# Antibody substitutions against a bacterial thioredoxin-like protein

The target is a bacterial thioredoxin-like fold domain-containing protein.

Target sequence: MKIQVAGPGCPRCKETHKNVINACAELNLAADVEYITDIAKITQLGILATPAVIVDGKVVLSGRMPTVEELKRLLQK

Starting antibody Fv, numbered sequentially along each chain: VH: QVQLVQSGAEVKKPGASVKVSCKAFGYTSTDYYMHWVRQAPGQGLEWVGWIAMKSGITNYAQKFQGRVTMTRDTSISTAYMELSRLRSDDTAVYYCARLDISDPYFDIWGQGTMVTVSS VL: DIQMTQSPSSVSASVGDRVTIACRASESINNALNWYQQRPGKAPQLLIYAADFLSSGVPSRFSGSGSGTDFTLTINSLQPEDFATYYCQQILTKPPTFGGGTKLEIK

This is the structural model for those sequences.
């Protein structure tokens, strides 16, 4: 499973990345988590708002910081 | 405080091009997308595309691919949308709208530019 | 593309009424949903972002709810300035599509 967190480094984006790591740990998921801060790459991914969470190429969250519990629900689908 | 001011109304003939400008006042950051949205008379909102102000990278709605060009000049905080090979169904108010990619609490819209395409 | 369907297309209501407007996405957009208010002759303005967060300066009589595919905008105690057209927009993936709008008219 590949998870990408997209955001240019704002506090909400950094917290989102941390919460993804924590959600993966709580679920015992072997996930490859990437944090993307490059605006050009974020734009090429078609991200409309940050923070964004992308799971295996599909954007699952855009425009707000998720909680760890919310991420656990999203990642178990 | 922060304000988007668009160029004035345009009347064009079919087959012509139009270039609408959108100048930002009261804000110096380039870390945002400028979106363009149009609204035909009595109709809903239709997304045209965006330009990333810092990089100049664009994304266009497929319907406009090949006819629209979005550019910007960061030295004067201005974005441009050019639509070519105009048709009568391109008659609409064209809005620019700023969405700050990292701060979703704020949006700003220009006042709109009426583009009328008639023979 | 993700299609956004609003209902009703118009509603007549009186000052003081509670009004509910629905928006449905053709596939899950989680919470990536904006609501806009557009008064006649004016540009749209952001009302609600991320499905249920009020934009700065928006009165508390406005609220949003929903997740996934079904979303609701609620206006409690309708005021004269609330007679406008309301649009939802998904912002999960490009293109960021709008709903068809709901016109709120004075009864």
């Amino acid at each position: 499973m590949k998870i990408q967190v997209a955001g240019p480094g704002c506090p909400r984006c950094k917290e989102t990345h941390k919460n993804v790591i924590n959600a993966c740990a709580e679920l015992n998921l072997a996930a490859d988590v990437e944090y993307i801060t490059d605006i050009a790459k974020i734009t090429q991914l078609g991200i409309l708002a940050t923070p964004a969470v992308i799971v295996d190429g599909k954007v699952v969250l855009s425009g707000r910081m998720p909680t760890v519990e919310e991420l656990k629900r999203l990642l178990q689908k | 405080q922060v304000q988007l001011v668009q160029s004035g109304a345009e009347v064009k003939k079919p087959g012509a091009s139009v270039k609408v400008s959108c100048k930002a006042f009261g804000y110096t950051s380039t870390d945002y997308y400028m979106h363009w949205v149009r609204q035909a008379p009595g109709q809903g909102l239709e997304w045209v595309g965006w330009i990333a102000m810092k990089s100049g990278i664009t994304n266009y709605a497929q319907k406009f691919q090949g006819r629209v060009t979005m550019t910007r000049d960061t030295s004067i905080s201005t974005a441009y949308m050019e639509l070519s090979r105009l048709r009568s169904d391109d008659t609409a108010v064209y809005y620019c709208a700023r969405l700050d990619i990292s701060d979703p609490y704020f949006d700003i819209w220009g006042q709109g530019t009426m583009v009328t395409v008639s023979s | 593309d993700i299609q956004m369907t609003q209902s009703p297309s118009s509603v007549s209501a009186s000052v003081g009424d509670r009004v509910t407007i629905a928006c449905r996405a053709s596939e899950s957009i989680n919470n990536a949903l904006n609501w806009y208010q557009q008064r006649p002759g004016k540009a749209p303005q952001l009302l609600i972002y991320a499905a249920d967060f009020l934009s700065s300066g928006v009165p508390s009589r406005f609220s949003g709810s929903g997740s996934g595919t079904d979303f609701t905008l609620t206006i409690n105690s309708l005021q004269p300035e609330d007679f406008a057209t309301y649009y939802c927009q998904q912002i999960l993936t490009k293109p960021p599509t709008f709903g068809g709008g709901t016109k709120l008219e004075i009864k």

The structures and the effect of every substitution are computed predictions, not measurements.

## Variant 1

What does VH I57V + VL N31R, in CDR-H2 and CDR-L1, do to the starting design?

Prediction: The modelled interface deteriorates, so the starting design remains the incumbent. VH I57 only grazes target T43, while VL N31 rests against target R64. Placing a second arginine there could cause repulsion, but the variant has no reliable pose, and neither substitution is tested alone.

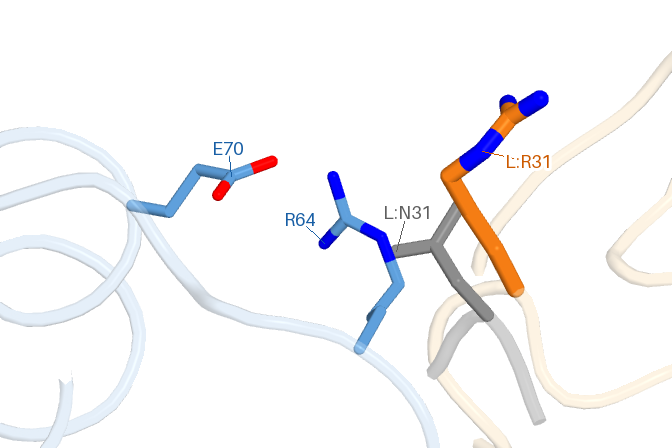
VL N31R is shown with target R64 and E70, with the old side chain gray, the new one orange and target residues blue. Here and below, any dashes link polar atoms that lie close in one sampled model; a bond that most other predictions lack is treated as absent in the text.

## Variant 2

How does VL F53Y + VL L92V, in CDR-L2 and CDR-L3, fare?

Prediction: The pair is expected to hurt and is dropped. VL F53 lightly touches target R64, whereas VL L92 lies across target V59, V60 and L61. A shorter valine may cover this hydrophobic strand less well, although the new contacts are uncertain and the tyrosine could also contribute.

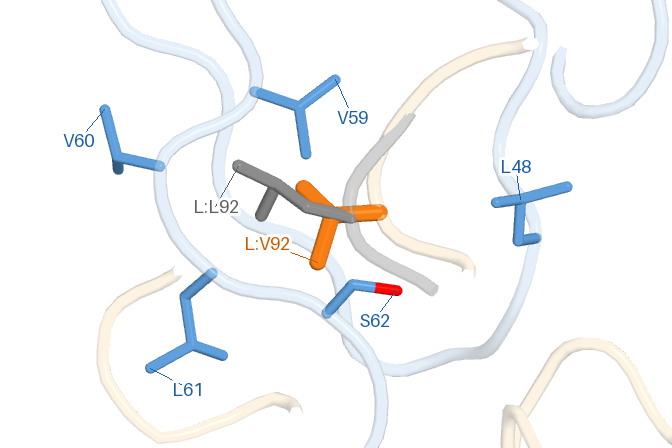
VL L92V, overlaid on the incumbent's pose, is shown with target L48 and V59 to S62.

## Variant 3

What follows from VH W50N + VL I91T, in CDR-H2 and CDR-L3?

Prediction: This variant is expected to be a weaker binder, and the incumbent stays. VH W50 packs against target T43, and VL I91 meets target L48 while its backbone hydrogen-bonds to target S62. No dependable pose emerges, but both replacements are smaller and more polar, which plausibly costs hydrophobic packing.

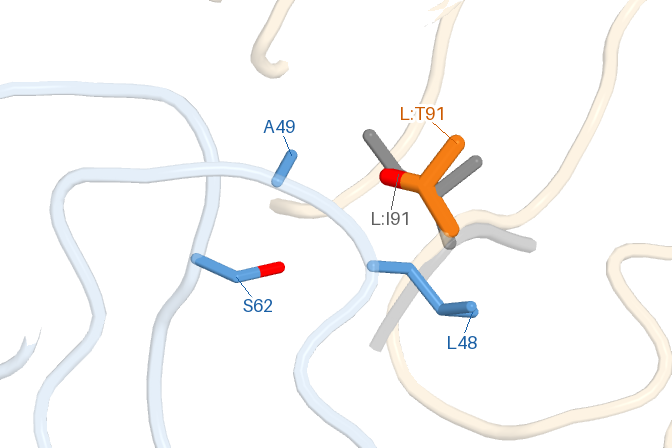
VL I91T is shown with target L48, A49 and S62.

## Variant 4

Does VH I101L + VL N30I, in CDR-H3 and CDR-L1, help or hurt?

Prediction: It is expected to hurt and is not kept. VH I101 holds target T50 through packing and backbone hydrogen bonds, and VL N30 hydrogen-bonds to the backbone of target V60. An isoleucine side chain cannot make that last bond, which is one possible cause, but the variant cannot be placed with confidence.

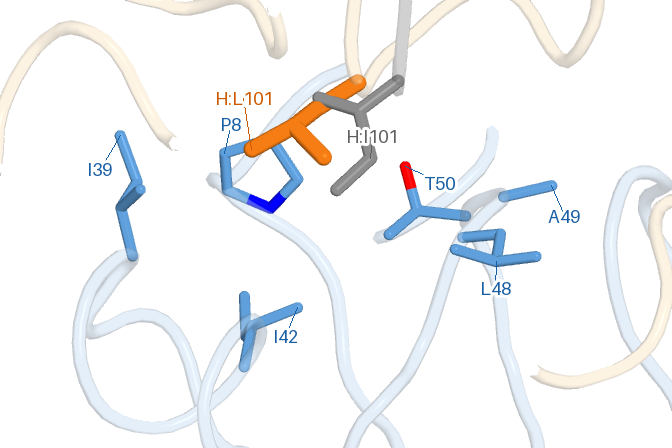
VH I101L is shown with target residues including L48, A49 and T50.

## Variant 5

What happens with the neighboring CDR-L1 substitutions VL N30T + VL N31D?

Prediction: The modelled interface deteriorates, leaving the incumbent in place. VL N30 bonds to the backbone of target V60, and VL N31 lies against target R64. Aspartate could in principle complement that arginine, but without a trustworthy pose the contacts do not explain the result.

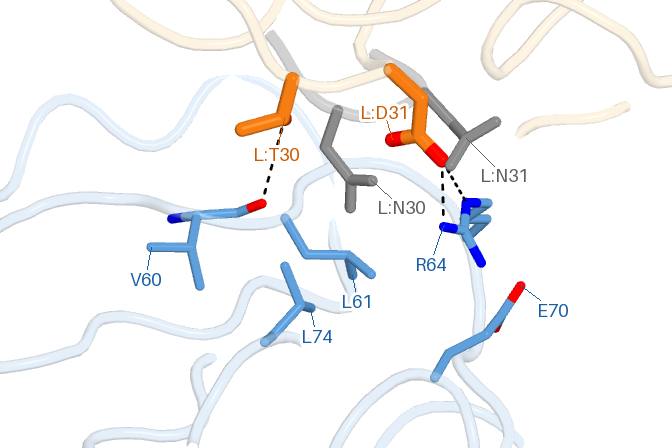
VL N30T + VL N31D is shown with target V60, L61, R64, E70 and L74.

## Variant 6

How does VH I101L + VL K94N, in CDR-H3 and CDR-L3, compare with the incumbent?

Prediction: It is expected to be a stronger binder and becomes the incumbent. Where VL K94 simply rests on target G46, asparagine hydrogen-bonds to that residue's backbone and packs against target L48. VH L101 keeps one backbone hydrogen bond to target T50 but loses the other, along with the packing. This suggests that the short amide suits the target loop, though the pairing prevents assigning credit.

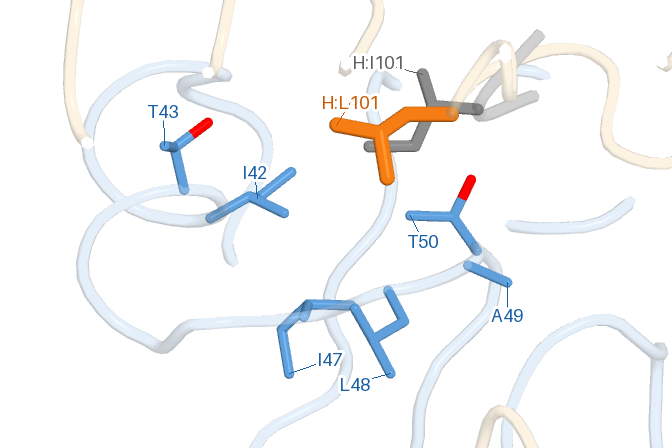
VH I101L is shown with target I42, T43 and I47 to T50.

## Variant 7

What is the effect of VH H35A + VL N31Y, in CDR-H1 and CDR-L1?

Prediction: The modelled interface deteriorates sharply, and both substitutions are discarded. VH H35 only brushes target L48, and VL N31 packs against target R64. Alanine might remove support beneath the binding loops, or tyrosine might crowd the arginine, but there is no reliable pose to distinguish these ideas.

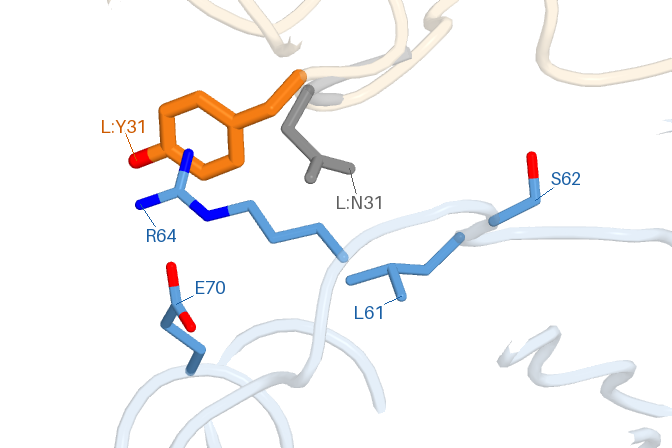
VL N31Y is shown with target L61, S62, R64 and E70.

## Variant 8

What does VL A50K, in CDR-L2, do alone?

Prediction: It is expected to hurt, so alanine stays. VL A50 sits against target R64, whereas lysine brings a positive charge near target R12, making repulsion a likely cause. Elsewhere, VH Y33 loses its hold on target I47. The gains, which include a salt bridge from VL E27 to target K58, apparently do not compensate.

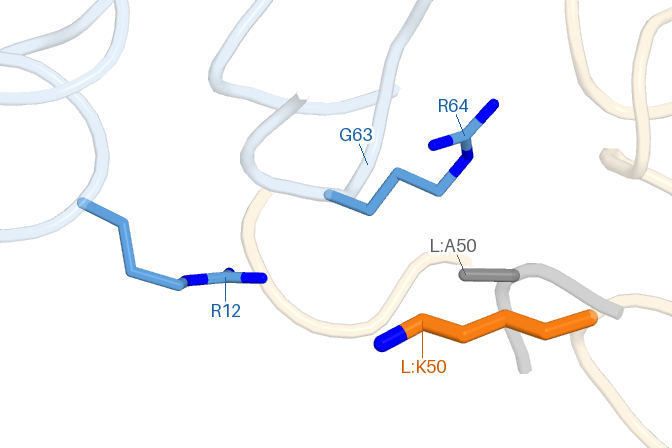
VL A50K is shown with target R12, G63 and R64.

## Variant 9

How does the design respond to VL N94S, in CDR-L3?

Prediction: A weaker binder is expected, and asparagine is retained. Serine still touches target L48 but lacks the hydrogen bond to the backbone of target G46, perhaps because it is too short. Other contacts also shift, so that bond may be only part of the explanation.

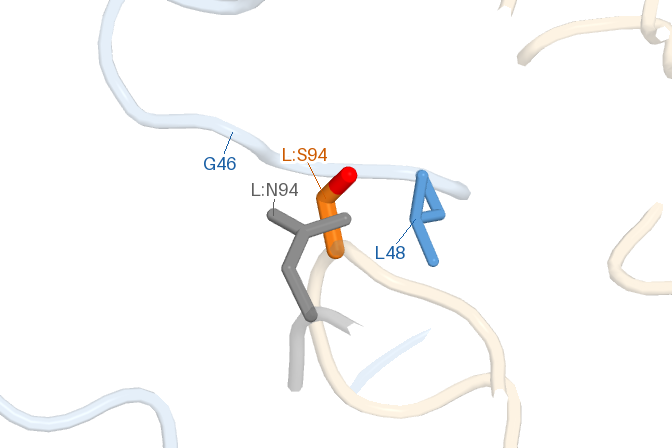
VL N94S is shown with target G46 and L48.

## Variant 10

What comes of VL T93W, in the same loop?

Prediction: It is expected to hurt badly and is dropped. VL T93 makes only marginal contact with target L48, and the tryptophan variant has no dependable pose. The bulky ring may disturb the neighboring VL L92 and N94, both of which engage the target. A position with little contact does not necessarily have room to spare.

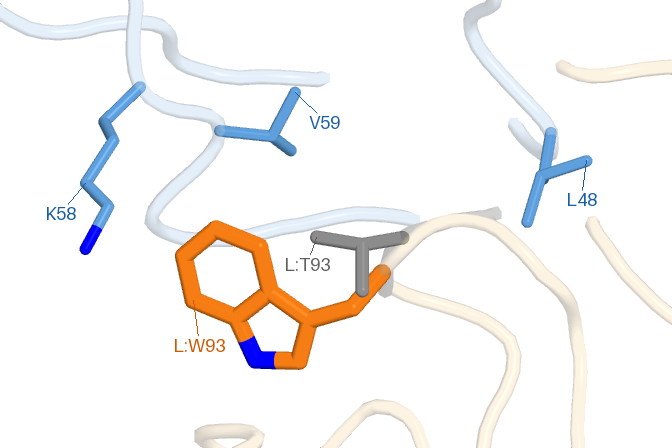
VL T93W, overlaid on the incumbent's pose, is shown with target L48, K58 and V59.

## Variant 11

Does VH A52S + VL N94R, in CDR-H2 and CDR-L3, help or hurt?

Prediction: A much weaker binder is expected, and the incumbent stands. VH A52 packs against target T43, while VL N94 bonds to the backbone of target G46 and touches target L48. Arginine may be too long for that spot, and serine adds polarity to a packing contact. The new geometry is too uncertain to confirm either explanation.

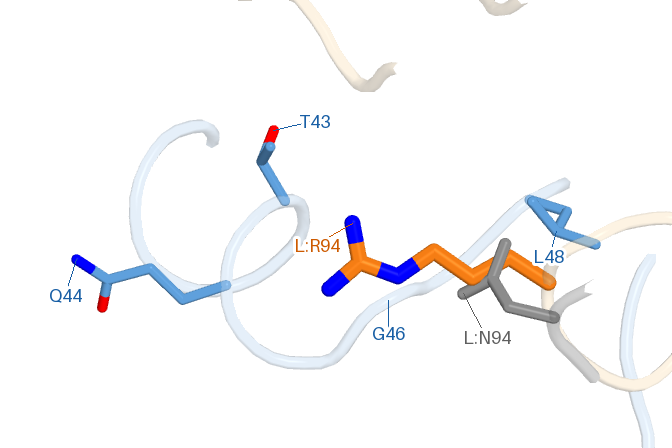
VL N94R is shown with target T43, Q44, G46 and L48.

## Variant 12

What happens when VL N30T, in CDR-L1, is made alone?

Prediction: The modelled interface deteriorates, so the substitution is not kept. In this incumbent, VL N30 only skims target V60, L61 and L74, while threonine forms a hydrogen bond to the backbone of target V60. The contacts do not explain the outcome, a reminder that an added bond need not improve a design.

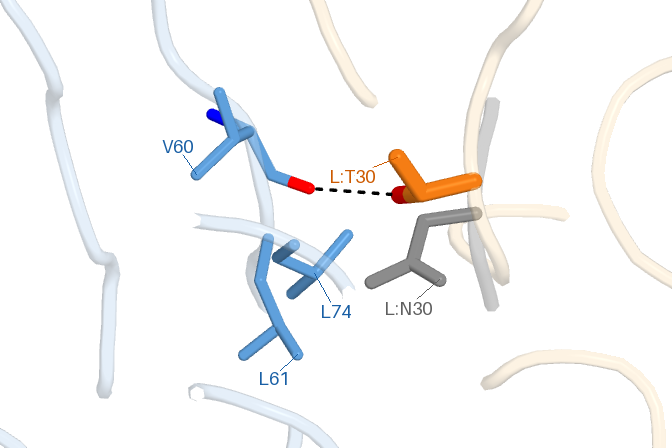
VL N30T is shown with target V60, L61 and L74.

## Variant 13

How does VL I91F, in CDR-L3, fare?

Prediction: It is expected to hurt, and isoleucine stays. VL I91 packs against target L48, but phenylalanine lies against target A49 and S62 instead, and VH W50 loses contact with target G46. Both side chains are hydrophobic, so shape probably matters here.

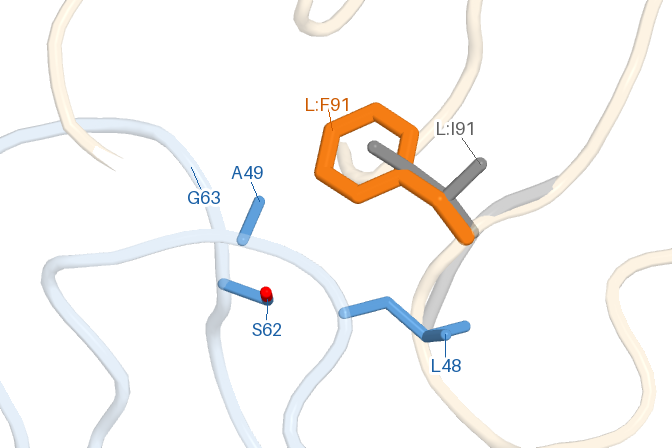
VL I91F is shown with target L48, A49, S62 and G63.

## Variant 14

What follows from VH Y33R + VH W50Y, in CDR-H1 and CDR-H2?

Prediction: The modelled interface deteriorates greatly, and the pair is discarded. VH Y33 covers target T43, I47 and L48 and hydrogen-bonds to the I47 backbone, while VH W50 covers target G46 and L48. A flexible, charged arginine and a smaller ring may fit this largely nonpolar loop poorly, though the variant cannot be placed reliably.

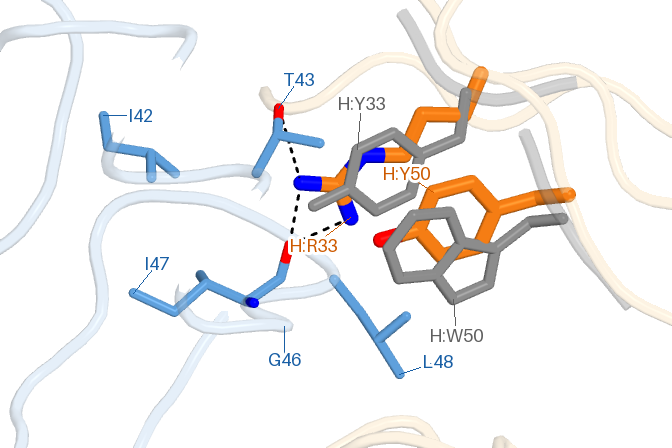
VH Y33R + VH W50Y is shown with target I42, T43, G46, I47 and L48.

## Variant 15

What is the effect of VH L99Q, in CDR-H3?

Prediction: This variant is expected to be a much stronger binder and becomes the incumbent. Leucine has no consistent target contact, whereas glutamine hydrogen-bonds to the backbone of target L48. Its amide probably satisfies a polar group that leucine cannot. Elsewhere, VH P104 gains packing against target G63 and VL E27 forms a salt bridge with target K58, while a few contacts disappear, including a backbone bond from VH L101 to target T50.

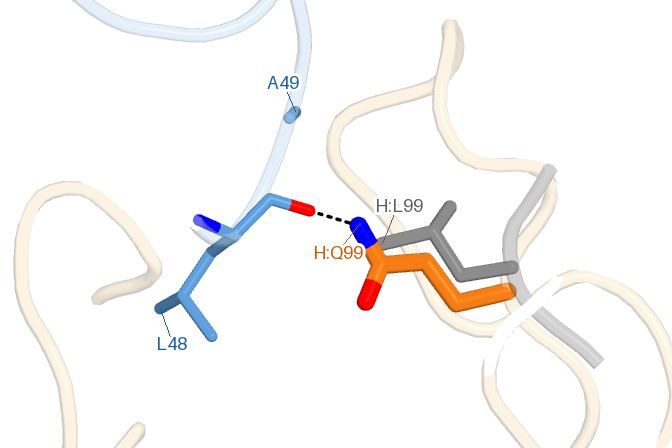
VH L99Q is shown with target L48 and A49.

## Variant 16

How does VH S55T + VL N31D, in CDR-H2 and CDR-L1, compare with the incumbent?

Prediction: The modelled interface improves, and both substitutions are carried forward. VH S55 hardly reaches target T43, while threonine, with its extra methyl group, packs against target A40, as VH I57 now does too. At VL 31, a hydrogen bond and packing with target R64 give way to a salt bridge. Either substitution could account for the gain. VL N31D also appears in the unfavorable variant 5, so its partner substitution or background seems to matter.

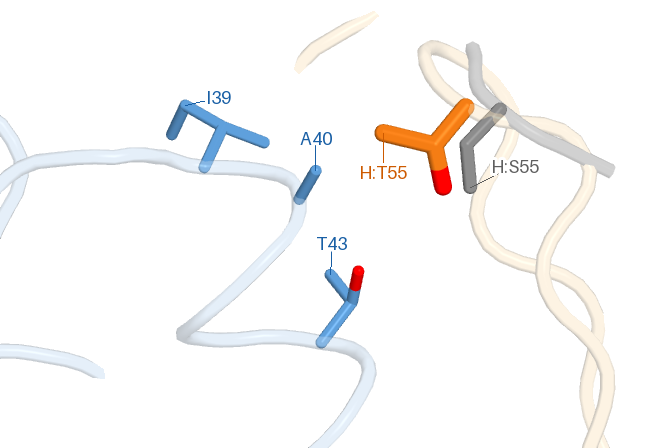
VH S55T is shown with target I39, A40 and T43.

## Variant 17

What does VH Q99N + VL N30I, in CDR-H3 and CDR-L1, do?

Prediction: The pair is expected to hurt, and the incumbent stays. Asparagine at VH 99 preserves the hydrogen bond to the backbone of target L48. VL N30 bonds to the backbone of target V60 in this incumbent, but isoleucine merely grazes target V60, R64 and L74. That lost bond is a plausible cause, consistent with variant 4, although the shorter amide at VH 99 may also contribute.

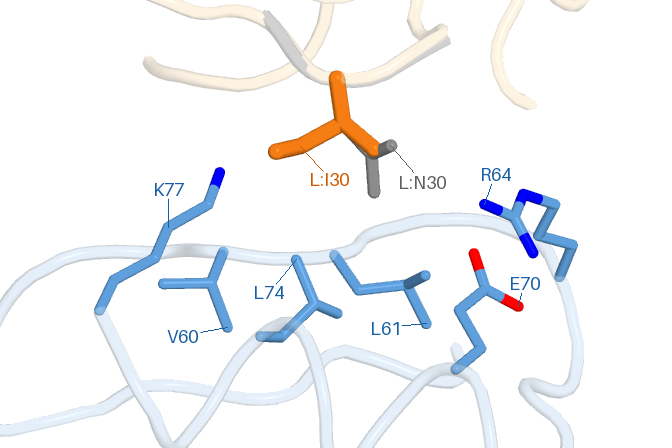
VL N30I is shown with target residues including V60, R64 and L74.

## The final design and what the target favors

The best design is variant 16, which carries VH S55T + VH L99Q + VH I101L + VL N31D + VL K94N. Its interface is predicted with confidence, and it is expected to be a much stronger binder than the starting design.

Final sequence: VH: QVQLVQSGAEVKKPGASVKVSCKAFGYTSTDYYMHWVRQAPGQGLEWVGWIAMKTGITNYAQKFQGRVTMTRDTSISTAYMELSRLRSDDTAVYYCARQDLSDPYFDIWGQGTMVTVSS VL: DIQMTQSPSSVSASVGDRVTIACRASESINDALNWYQQRPGKAPQLLIYAADFLSSGVPSRFSGSGSGTDFTLTINSLQPEDFATYYCQQILTNPPTFGGGTKLEIK

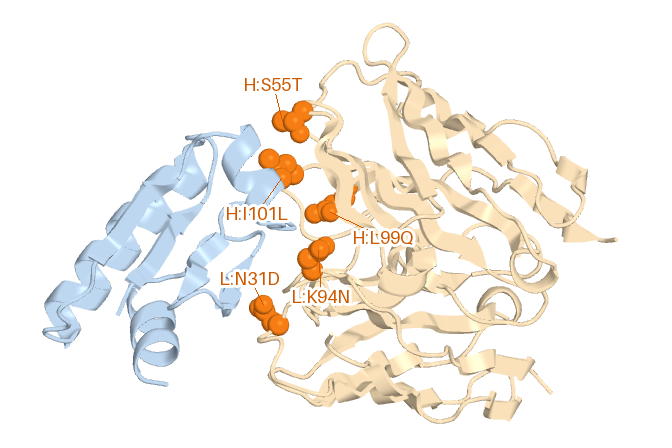
The final complex is shown with the target pale blue, the binder pale orange and side chains that differ from the start as orange spheres.

The predictions favor a binder that surrounds the target loop from G46 to T50 with nonpolar packing and backbone hydrogen bonds. Aromatic VH Y33 and W50, with aliphatic VL I91 and P96, supply packing, and VH L101 pairs its backbone with target T50. Glutamine at VH 99, bonded to the backbone of target L48, is the one gain traced to a single substitution. Asparagine is favored at VL 94, although the final model shows only its packing against target L48.

Around that loop, the models favor VL L92 on target V59 to L61, VL N30 at the backbone of target V60, and VH A52, T55 and I57 against the target helix bearing A40 and T43. Acidic VL E27 and D31 complement target K58 and R64.

The predictions disfavor positive charge at VL 50 near target R12, large aromatics at VL 91 and 93, serine at VL 94 and threonine at VL 30. Paired substitutions also suggest, less firmly, avoiding arginine at VL 31, VL 94 and VH 33, and smaller side chains at VH 50 and VL 92.